# Shaping a nanobody against a DUF2258 protein

The target is a DUF2258 domain-containing protein from the TACK group, possibly a single domain of it.

Target sequence: MPYELSSGLVIAGAYADKIRRTLFAQAKSINVSTDEVVRASAELNVVLYEILVNRLKIDKGDAVRIRIEYNVNDGKIEWLYGTLKIEAFKRINDEEVGKIVREIIAKAEELIKERLGR

Starting nanobody, numbered sequentially along its chain: QVQLVESGGGSVQAGGSLRLSCAASGSKYKLLLWGWFRQAPGKEREGVAALSSLAGKTYYADSVKGRFTVSLDNAKNTVYLQMNSLKPEDTALYYCAADVLVGLDVLSESSYQYWGQGTQVTVSA

The predicted pose of the binder on its target:
Amino acid sequence: MPYELSSGLVIAGAYADKIRRTLFAQAKSINVSTDEVVRASAELNVVLYEILVNRLKIDKGDAVRIRIEYNVNDGKIEWLYGTLKIEAFKRINDEEVGKIVREIIAKAEELIKERLGR
Amino acid sequence: QVQLVESGGGSVQAGGSLRLSCAASGSKYKLLLWGWFRQAPGKEREGVAALSSLAGKTYYADSVKGRFTVSLDNAKNTVYLQMNSLKPEDTALYYCAADVLVGLDVLSESSYQYWGQGTQVTVSA
């Protein structure tokens, strides 16, 4: 059975570091050296950088979840790129969000009274 | 076992220039991201400049744009920081950093695995 690497949901600015740290945490249980973790992380990041940064134009404040399977053969990590799955989430503009928040807060008492009969 | 060694620090009067160097050794893999950070007394360490070989780009903090230039000599595995029009507020301990990964937030400390020991830059009025 192949192993799985999952970043979980992370702020995009930290994606590369999260991938490397997650692989380090798996290293003892999968019997690979720290040097191989560095190599494999760098290899995967070339692919992820092209997808996330060059093509999707993800900003550091956005969010991503990255999952990929891999095999370990003779202490070497072999990424199964056909299993790569990425969820990407664009941050709604902070100014736009703030405008809506201020608008609703300004009428919050009235809105609550309308919906809950208070 | 990557080692980064900074050099070129020193004292200079305001308006002067200094060039910092950082030589890397012991890396099995090509370093694709190079950064310069600084820490002034009583302040947190901050990103100053970065160079990404993968992106083919340089990055600068607003406080140094137009005055500092980062460059790389691949043959010598050495990154440089040319600092012109120095101001007293540039006084700090300057650190070289590098990584085999290139993330999105290249002026953040968390983007770098390898660090130098720092070289002092002092700019007097």

All structures and outcomes here come from a prediction model rather than measurement, and real binding may differ.

## CDR3 and the target's helices

Round 1. For the V100I+L101Y+V102M+G103I variant, binding to the target probably deteriorates sharply. In the starting design, this CDR3 stretch lies against target helices: V100 touches A42, L101 nestles among A16, R20, S41, A42 and N45, and V102 leans on Y49 while its backbone hydrogen-bonds to N45. Every swap adds bulk, so their combined size may be the trouble, but the model cannot place the variant reliably. The starting design remains the incumbent.

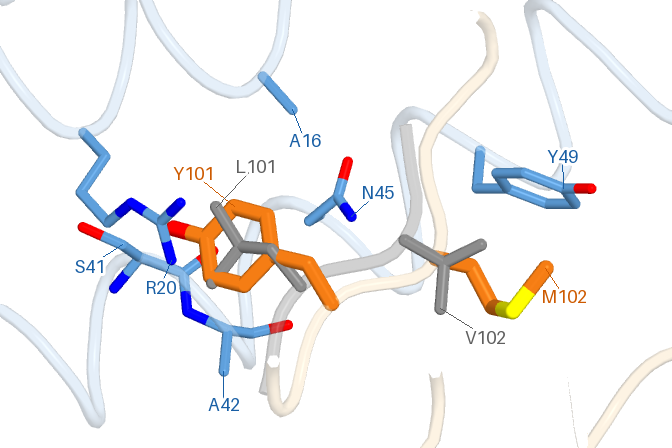
L101Y and V102M near target A16, R20, N45 and Y49, with old side chains gray, new ones orange and target residues blue. Only one of the repeated predictions is pictured each time, with dashes for its possible hydrogen bonds; the text follows the consensus of the predictions, so the two can differ.

Round 2. Given K28P+L104P+S110K, the model would expect greatly diminished binding, so the incumbent stays. K28 in CDR1 forms a salt bridge with target D35, and L104 in CDR3 rests on target A12, Y15, V53 and I58, while S110 only grazes target D17. Proline removes the charge at 28, shortens the hydrophobic reach at 104 and constrains both backbones. With no trustworthy pose, these remain possible explanations.

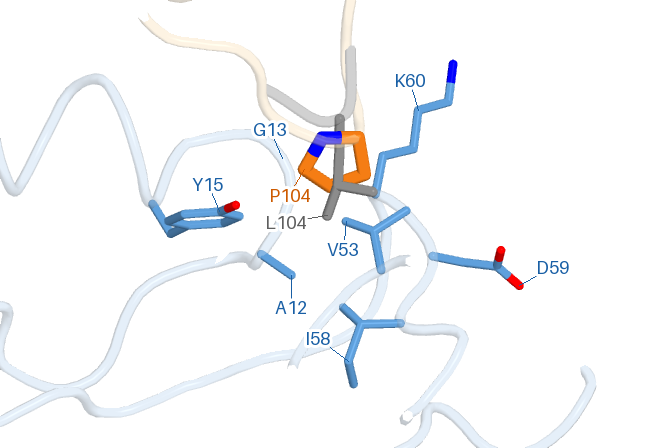
L104P beside target A12, Y15, V53 and I58.

Round 3. Change: S53L+L104P+S108D+S111D. Predicted effect on the binder's hold on the target: much looser. The three serines, one in CDR2 and two in CDR3, have no lasting target contact, leaving L104 as the only established contact altered. That casts suspicion on the proline, although the variant's placement is uncertain and the other swaps could disturb the loops. Nothing is kept.

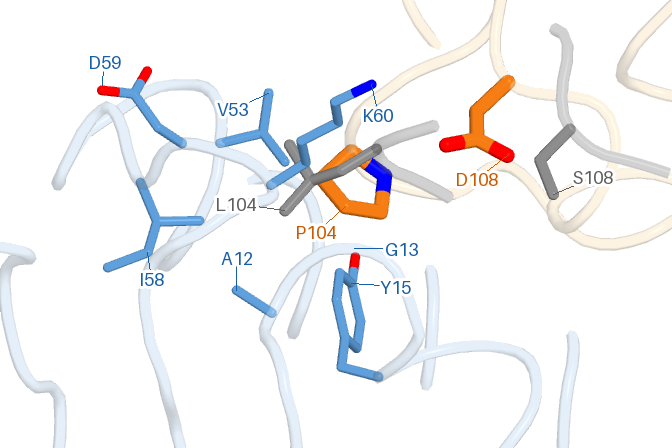
L104P and S108D, shown with target Y15, V53, I58 and K60.

## The patch around target Y15 and V53

Round 4. Here Y29F+A55G+L104M+S110D is examined. Predicted binding is enhanced by it, and this becomes the incumbent. M104 keeps leucine's partners and also reaches target G13, L52 and K60, as a longer, flexible hydrophobic chain can. F29 gives up a hydrogen bond to target D35 but lies against D35, V38 and R39. G55 leaves target Y49, and D110 still only skims target D17.

Elsewhere, the binder's V102 gains a backbone hydrogen bond to target Y15, K28 settles against target D35, and V100 eases off target A42. Methionine's wider reach is a plausible contributor, but the swaps share the credit.

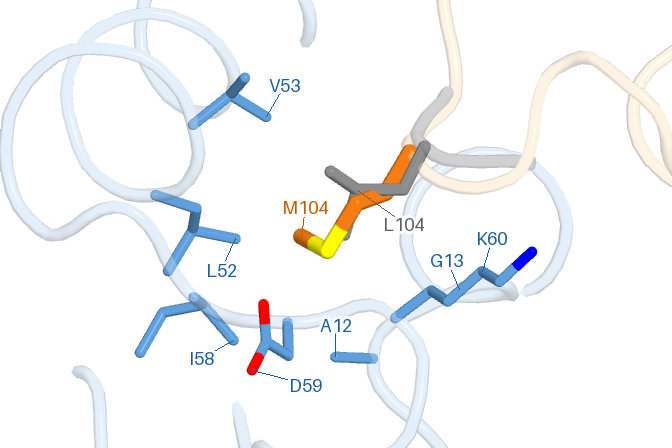
L104M among target A12, G13, L52, V53, I58 and K60.

Round 5. Relative to the incumbent, F29Y+V102F+M104Q probably binds far worse, and it is dropped. No dependable pose emerges. Tyrosine at 29 was compatible with the starting interface, which points toward the other swaps. Phenylalanine may crowd the spot where V102 meets target Y49, and glutamine brings a polar amide to the largely hydrophobic patch that held M104.

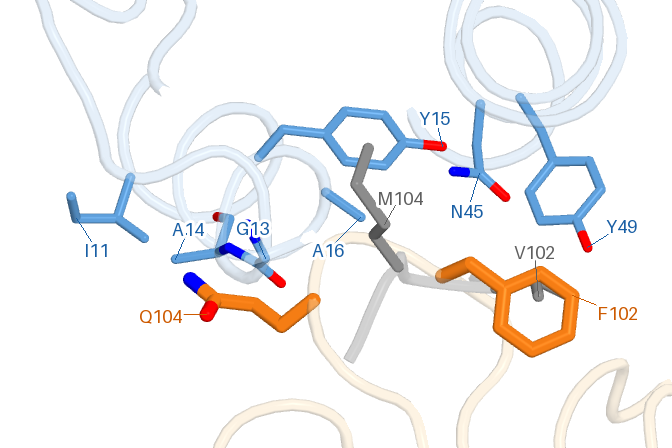
M104Q and V102F near target G13, Y15, N45 and Y49, with the variant overlaid on the earlier design's pose.

Round 6. For the F29Y+M104P+D110S variant, binding probably deteriorates, leaving the incumbent in place. Y29 recovers its hydrogen bond to target D35, and S110 remains marginal. P104 still sits on the patch but no longer reaches target L52 or I58, and the backbone bond from binder V102 to target Y15 disappears. Proline can evidently be accommodated here, though its compact ring seems to cover the surface less well.

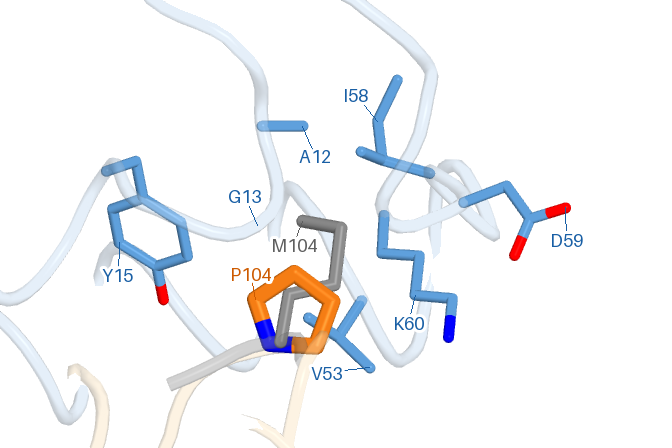
M104P against target A12, G13, Y15, V53 and K60.

## Contacts with charged target residues

Round 7. Given V100L+D105G+D110E, the model would expect severely diminished binding, and the incumbent stands. V100 only brushes target R20, V38 and A42, and D110 is peripheral. D105, however, makes a salt bridge with K60 in a target loop. Glycine erases that charge and loosens the backbone, a plausible cost, though the variant's pose is too uncertain to confirm it.

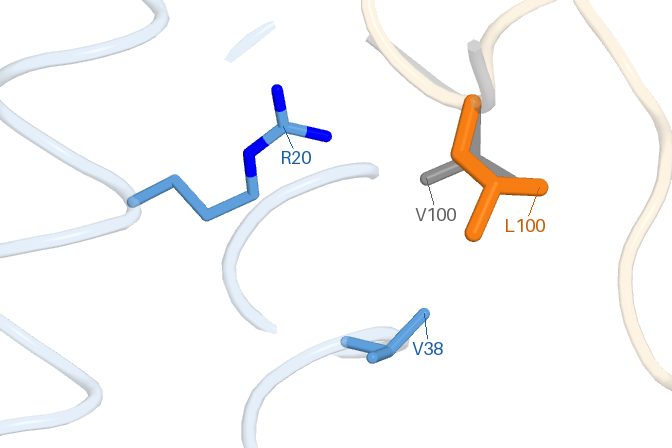
V100L near target R20 and V38.

Round 8. Change: K28R+M104Y+D105N. Predicted effect on the binder's hold: looser, so the swaps are discarded. R28 preserves the salt bridge to target D35 but loses lysine's snug fit against it. Y104 hydrogen-bonds to the backbone of target I58 and lets go of L52. N105 offers target K60 only a neutral hydrogen bond. Binder V100 regains target A42, while V102 loses its bond to Y15. The new contacts apparently fail to repay the lost packing and charge pairing.

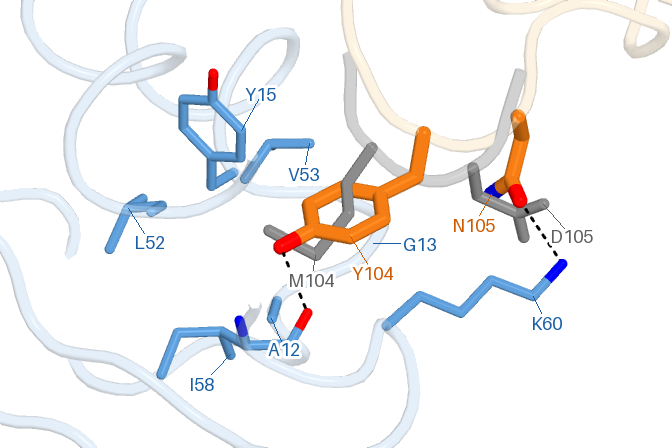
M104Y and D105N near target Y15, L52, I58 and K60.

## Target Y49 and the site beside A42

Round 9. Here Y59E+L101M+G103F is examined. Predicted binding is essentially unaffected by it, and the incumbent is retained. M101 occupies the same site as leucine, and F103 adds packing against target A16, D17 and R20, where glycine offered little. Meanwhile, hydrogen bonds vanish between CDR2 position 59 and target Y49, binder V102 and target Y15, and binder Q113 and target R20. Gains and losses may simply cancel.

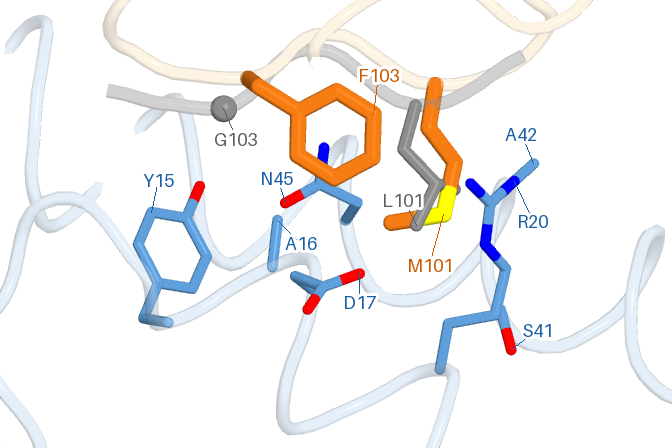
L101M and G103F beside target A16, D17, R20, A42 and N45.

Round 10. Relative to the incumbent, Y59S+L101Y+V102L probably binds far worse, and it is set aside. Y101 hydrogen-bonds to target S41 but loses A16, while L102 retains valine's contacts. In CDR2, S59 cannot reach target Y49, and L54 comes away from that ring too. Weaker coverage of Y49 may matter, but the contacts do not fully explain so large a drop.

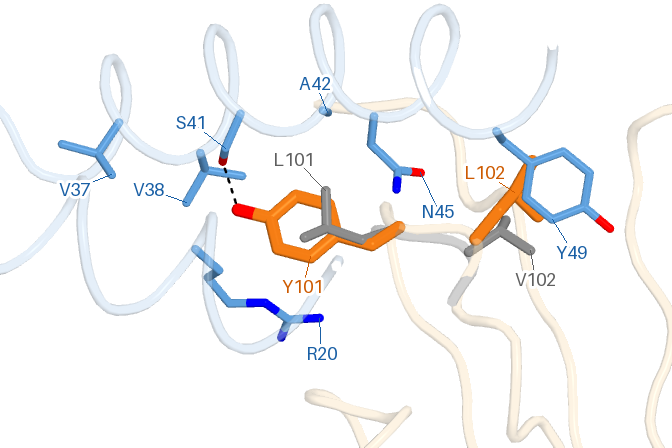
L101Y and V102L near target R20, S41, A42, N45 and Y49.

Round 11. For the S52I+Y59F+L101D variant, binding probably deteriorates greatly, so the incumbent holds. The model finds no convincing placement. S52 in CDR2 had only slight contact with target Y49, and F59 lacks the hydroxyl that bonded to it. The likeliest liability is D101, a short, charged side chain where leucine covered target A16 and A42, even with the target's positive R20 nearby.

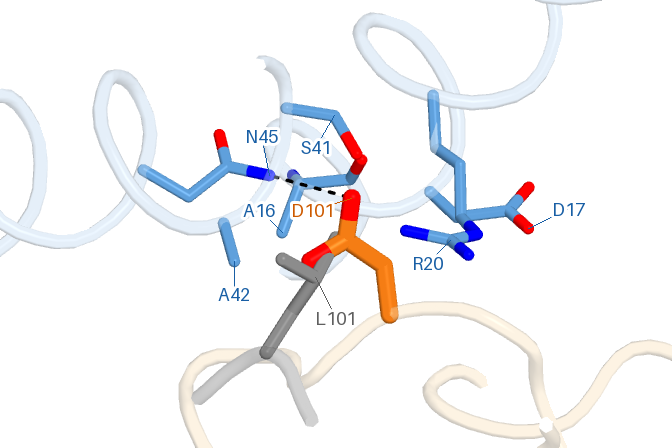
L101D among target A16, D17, R20, A42 and N45.

Round 12. Given S52N+Y59F+S111Q, the model would expect improved binding, and this variant takes over as incumbent. F59 drops the hydrogen bond to target Y49, but N52 supplies one from elsewhere in CDR2. Q111, previously a serine without steady contact, now hydrogen-bonds to the backbone of target G13. Both amides are longer than serine and seem to reach partners it could not, though neither is tested alone.

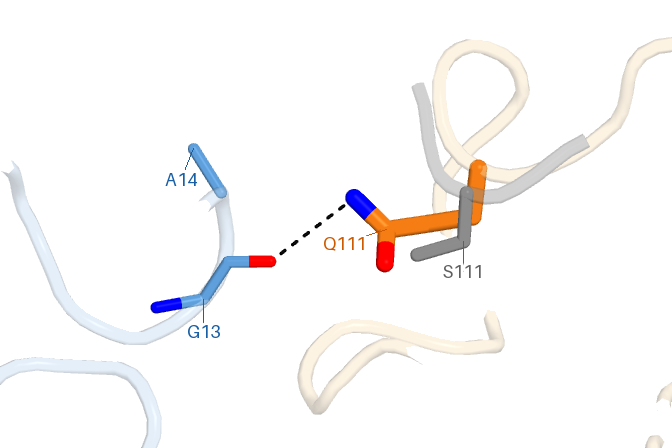
S111Q next to target G13 and A14.

## CDR3 near target R20 and CDR1 near V38

Round 13. Change: F29L+D99F+L101S. Predicted effect on the binder's hold: much looser, and the incumbent stays. L29 keeps only R39 of its target partners. F99 trades a salt bridge with target R20 for packing on R20 and V38. S101 touches target A42 and hydrogen-bonds to N45, but vacates most of leucine's site.

The binder also loses V102's backbone bond to target N45 and K28's packing on D35. Its V100 returns to target A42, but D110 approaches the like-charged target D17. Shrinking the side chains at 29 and 101 plausibly undermines the interface.

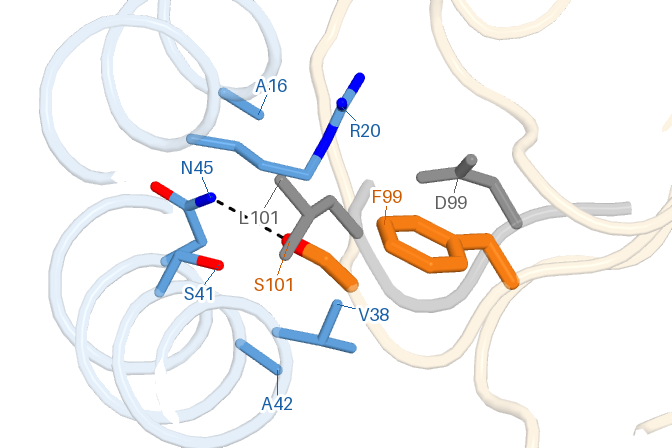
L101S and D99F near target R20, V38, A42 and N45.

Round 14. Here D99Y+L101Y+S108R is examined. Predicted binding is enhanced by it, making it the new incumbent. Y101 keeps all of leucine's partners and adds a hydrogen bond to the backbone of target A16. Y99 surrenders the salt bridge and hardly meets target R20, while R108 makes no steady contact. Binder L54 gains a backbone hydrogen bond to target N54, and Q111 bonds to target D17. In exchange, M104 leaves target A12 and L52, and V102 loses its bond to Y15.

L101Y also appeared in rounds 1 and 10, both much poorer, so its value probably depends on its neighbors. Both of those variants also replaced V102.

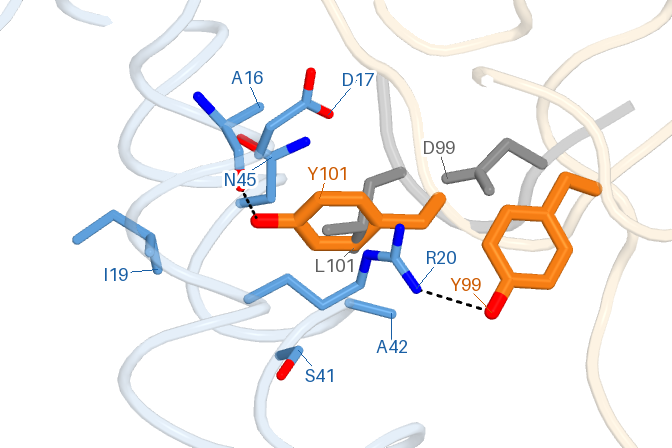
L101Y and D99Y beside target A16, R20, S41, A42 and N45.

Round 15. Relative to the incumbent, F29P+Y99F+D105P probably binds far worse, and it is not kept. F99 settles on target R20 and V38, but P29 abandons target D35, V38 and R39, and P105 forfeits the salt bridge to target K60. The neighboring binder residue M104 also lifts off target G13, V53 and I58. The prolines appear to release both CDR1 and part of CDR3.

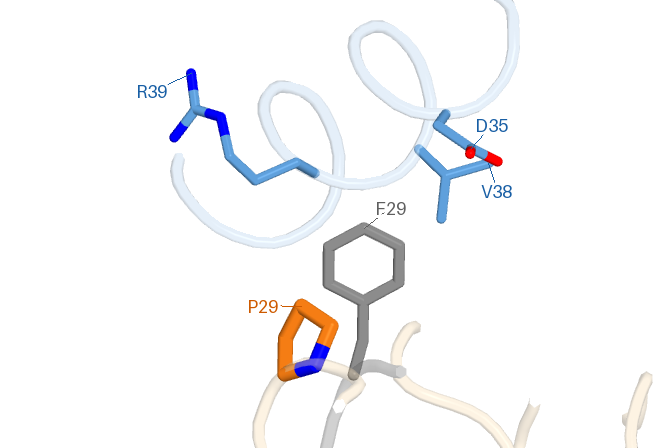
F29P opposite target D35, V38 and R39.

Round 16. For the F59Y+Y99D+G103S variant, binding probably deteriorates, and the incumbent remains. D99 restores the salt bridge to target R20, Y59 only grazes target Y49, and S103, like glycine, just skims target A16 and Y49. Binder M104 even adds contact with target A12 and D59. These contacts do not explain the decline, and a recovered salt bridge clearly does not guarantee a better prediction.

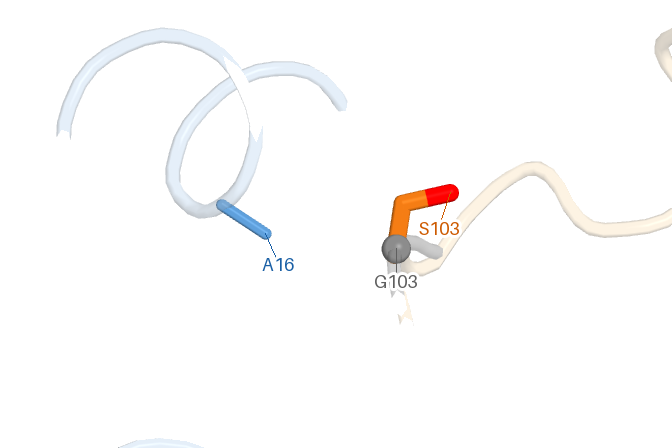
G103S next to target A16.

## What the target wants from a binder

The best design overall comes from round 14 and combines Y29F+S52N+A55G+Y59F+D99Y+L101Y+L104M+S108R+S110D+S111Q. It is predicted to bind far better than the starting nanobody, with a confidently modelled interface.

Final sequence: QVQLVESGGGSVQAGGSLRLSCAASGSKFKLLLWGWFRQAPGKEREGVAALNSLGGKTFYADSVKGRFTVSLDNAKNTVYLQMNSLKPEDTALYYCAAYVYVGMDVLREDQYQYWGQGTQVTVSA

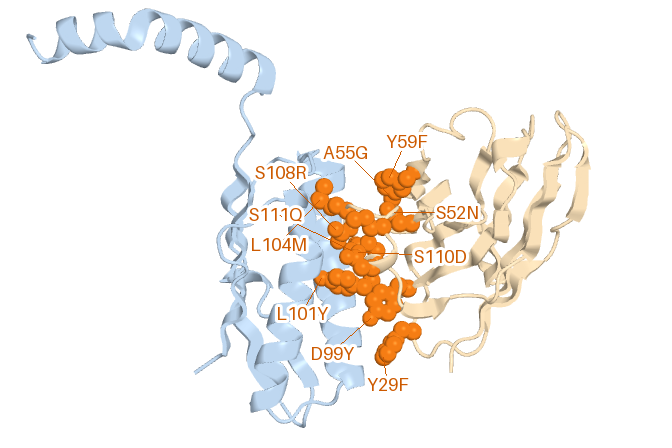
The whole final complex, with the target pale blue, the binder pale orange and side chains that differ from the start as orange spheres.

The predictions favor a CDR3 anchored at 101 and 104. Position 101 suits a large, mostly nonpolar side chain across target A16, R20, S41, A42 and N45: leucine or methionine serves, as does tyrosine in the right company. At 104, methionine is favored for the patch formed by target Y15, V53 and I58. Between them, valine at 102 meets target Y49 and bonds through its backbone to N45.

Around that core, the predictions favor K28 paired with target D35, D105 paired with target K60, and an aromatic ring at 29 over target V38 and R39. In CDR2, N52 and L54 engage target Y49, while Q111 in CDR3 adds a polar contact at target D17. The salt bridge from 99 to target R20 appears dispensable.

The predictions argue against proline at 28, 29, 104 or 105, small polar or acidic residues at 101, larger residues at 102, and removing the charge at 105. Every swap was tested alongside others, so these preferences are inferences from combinations.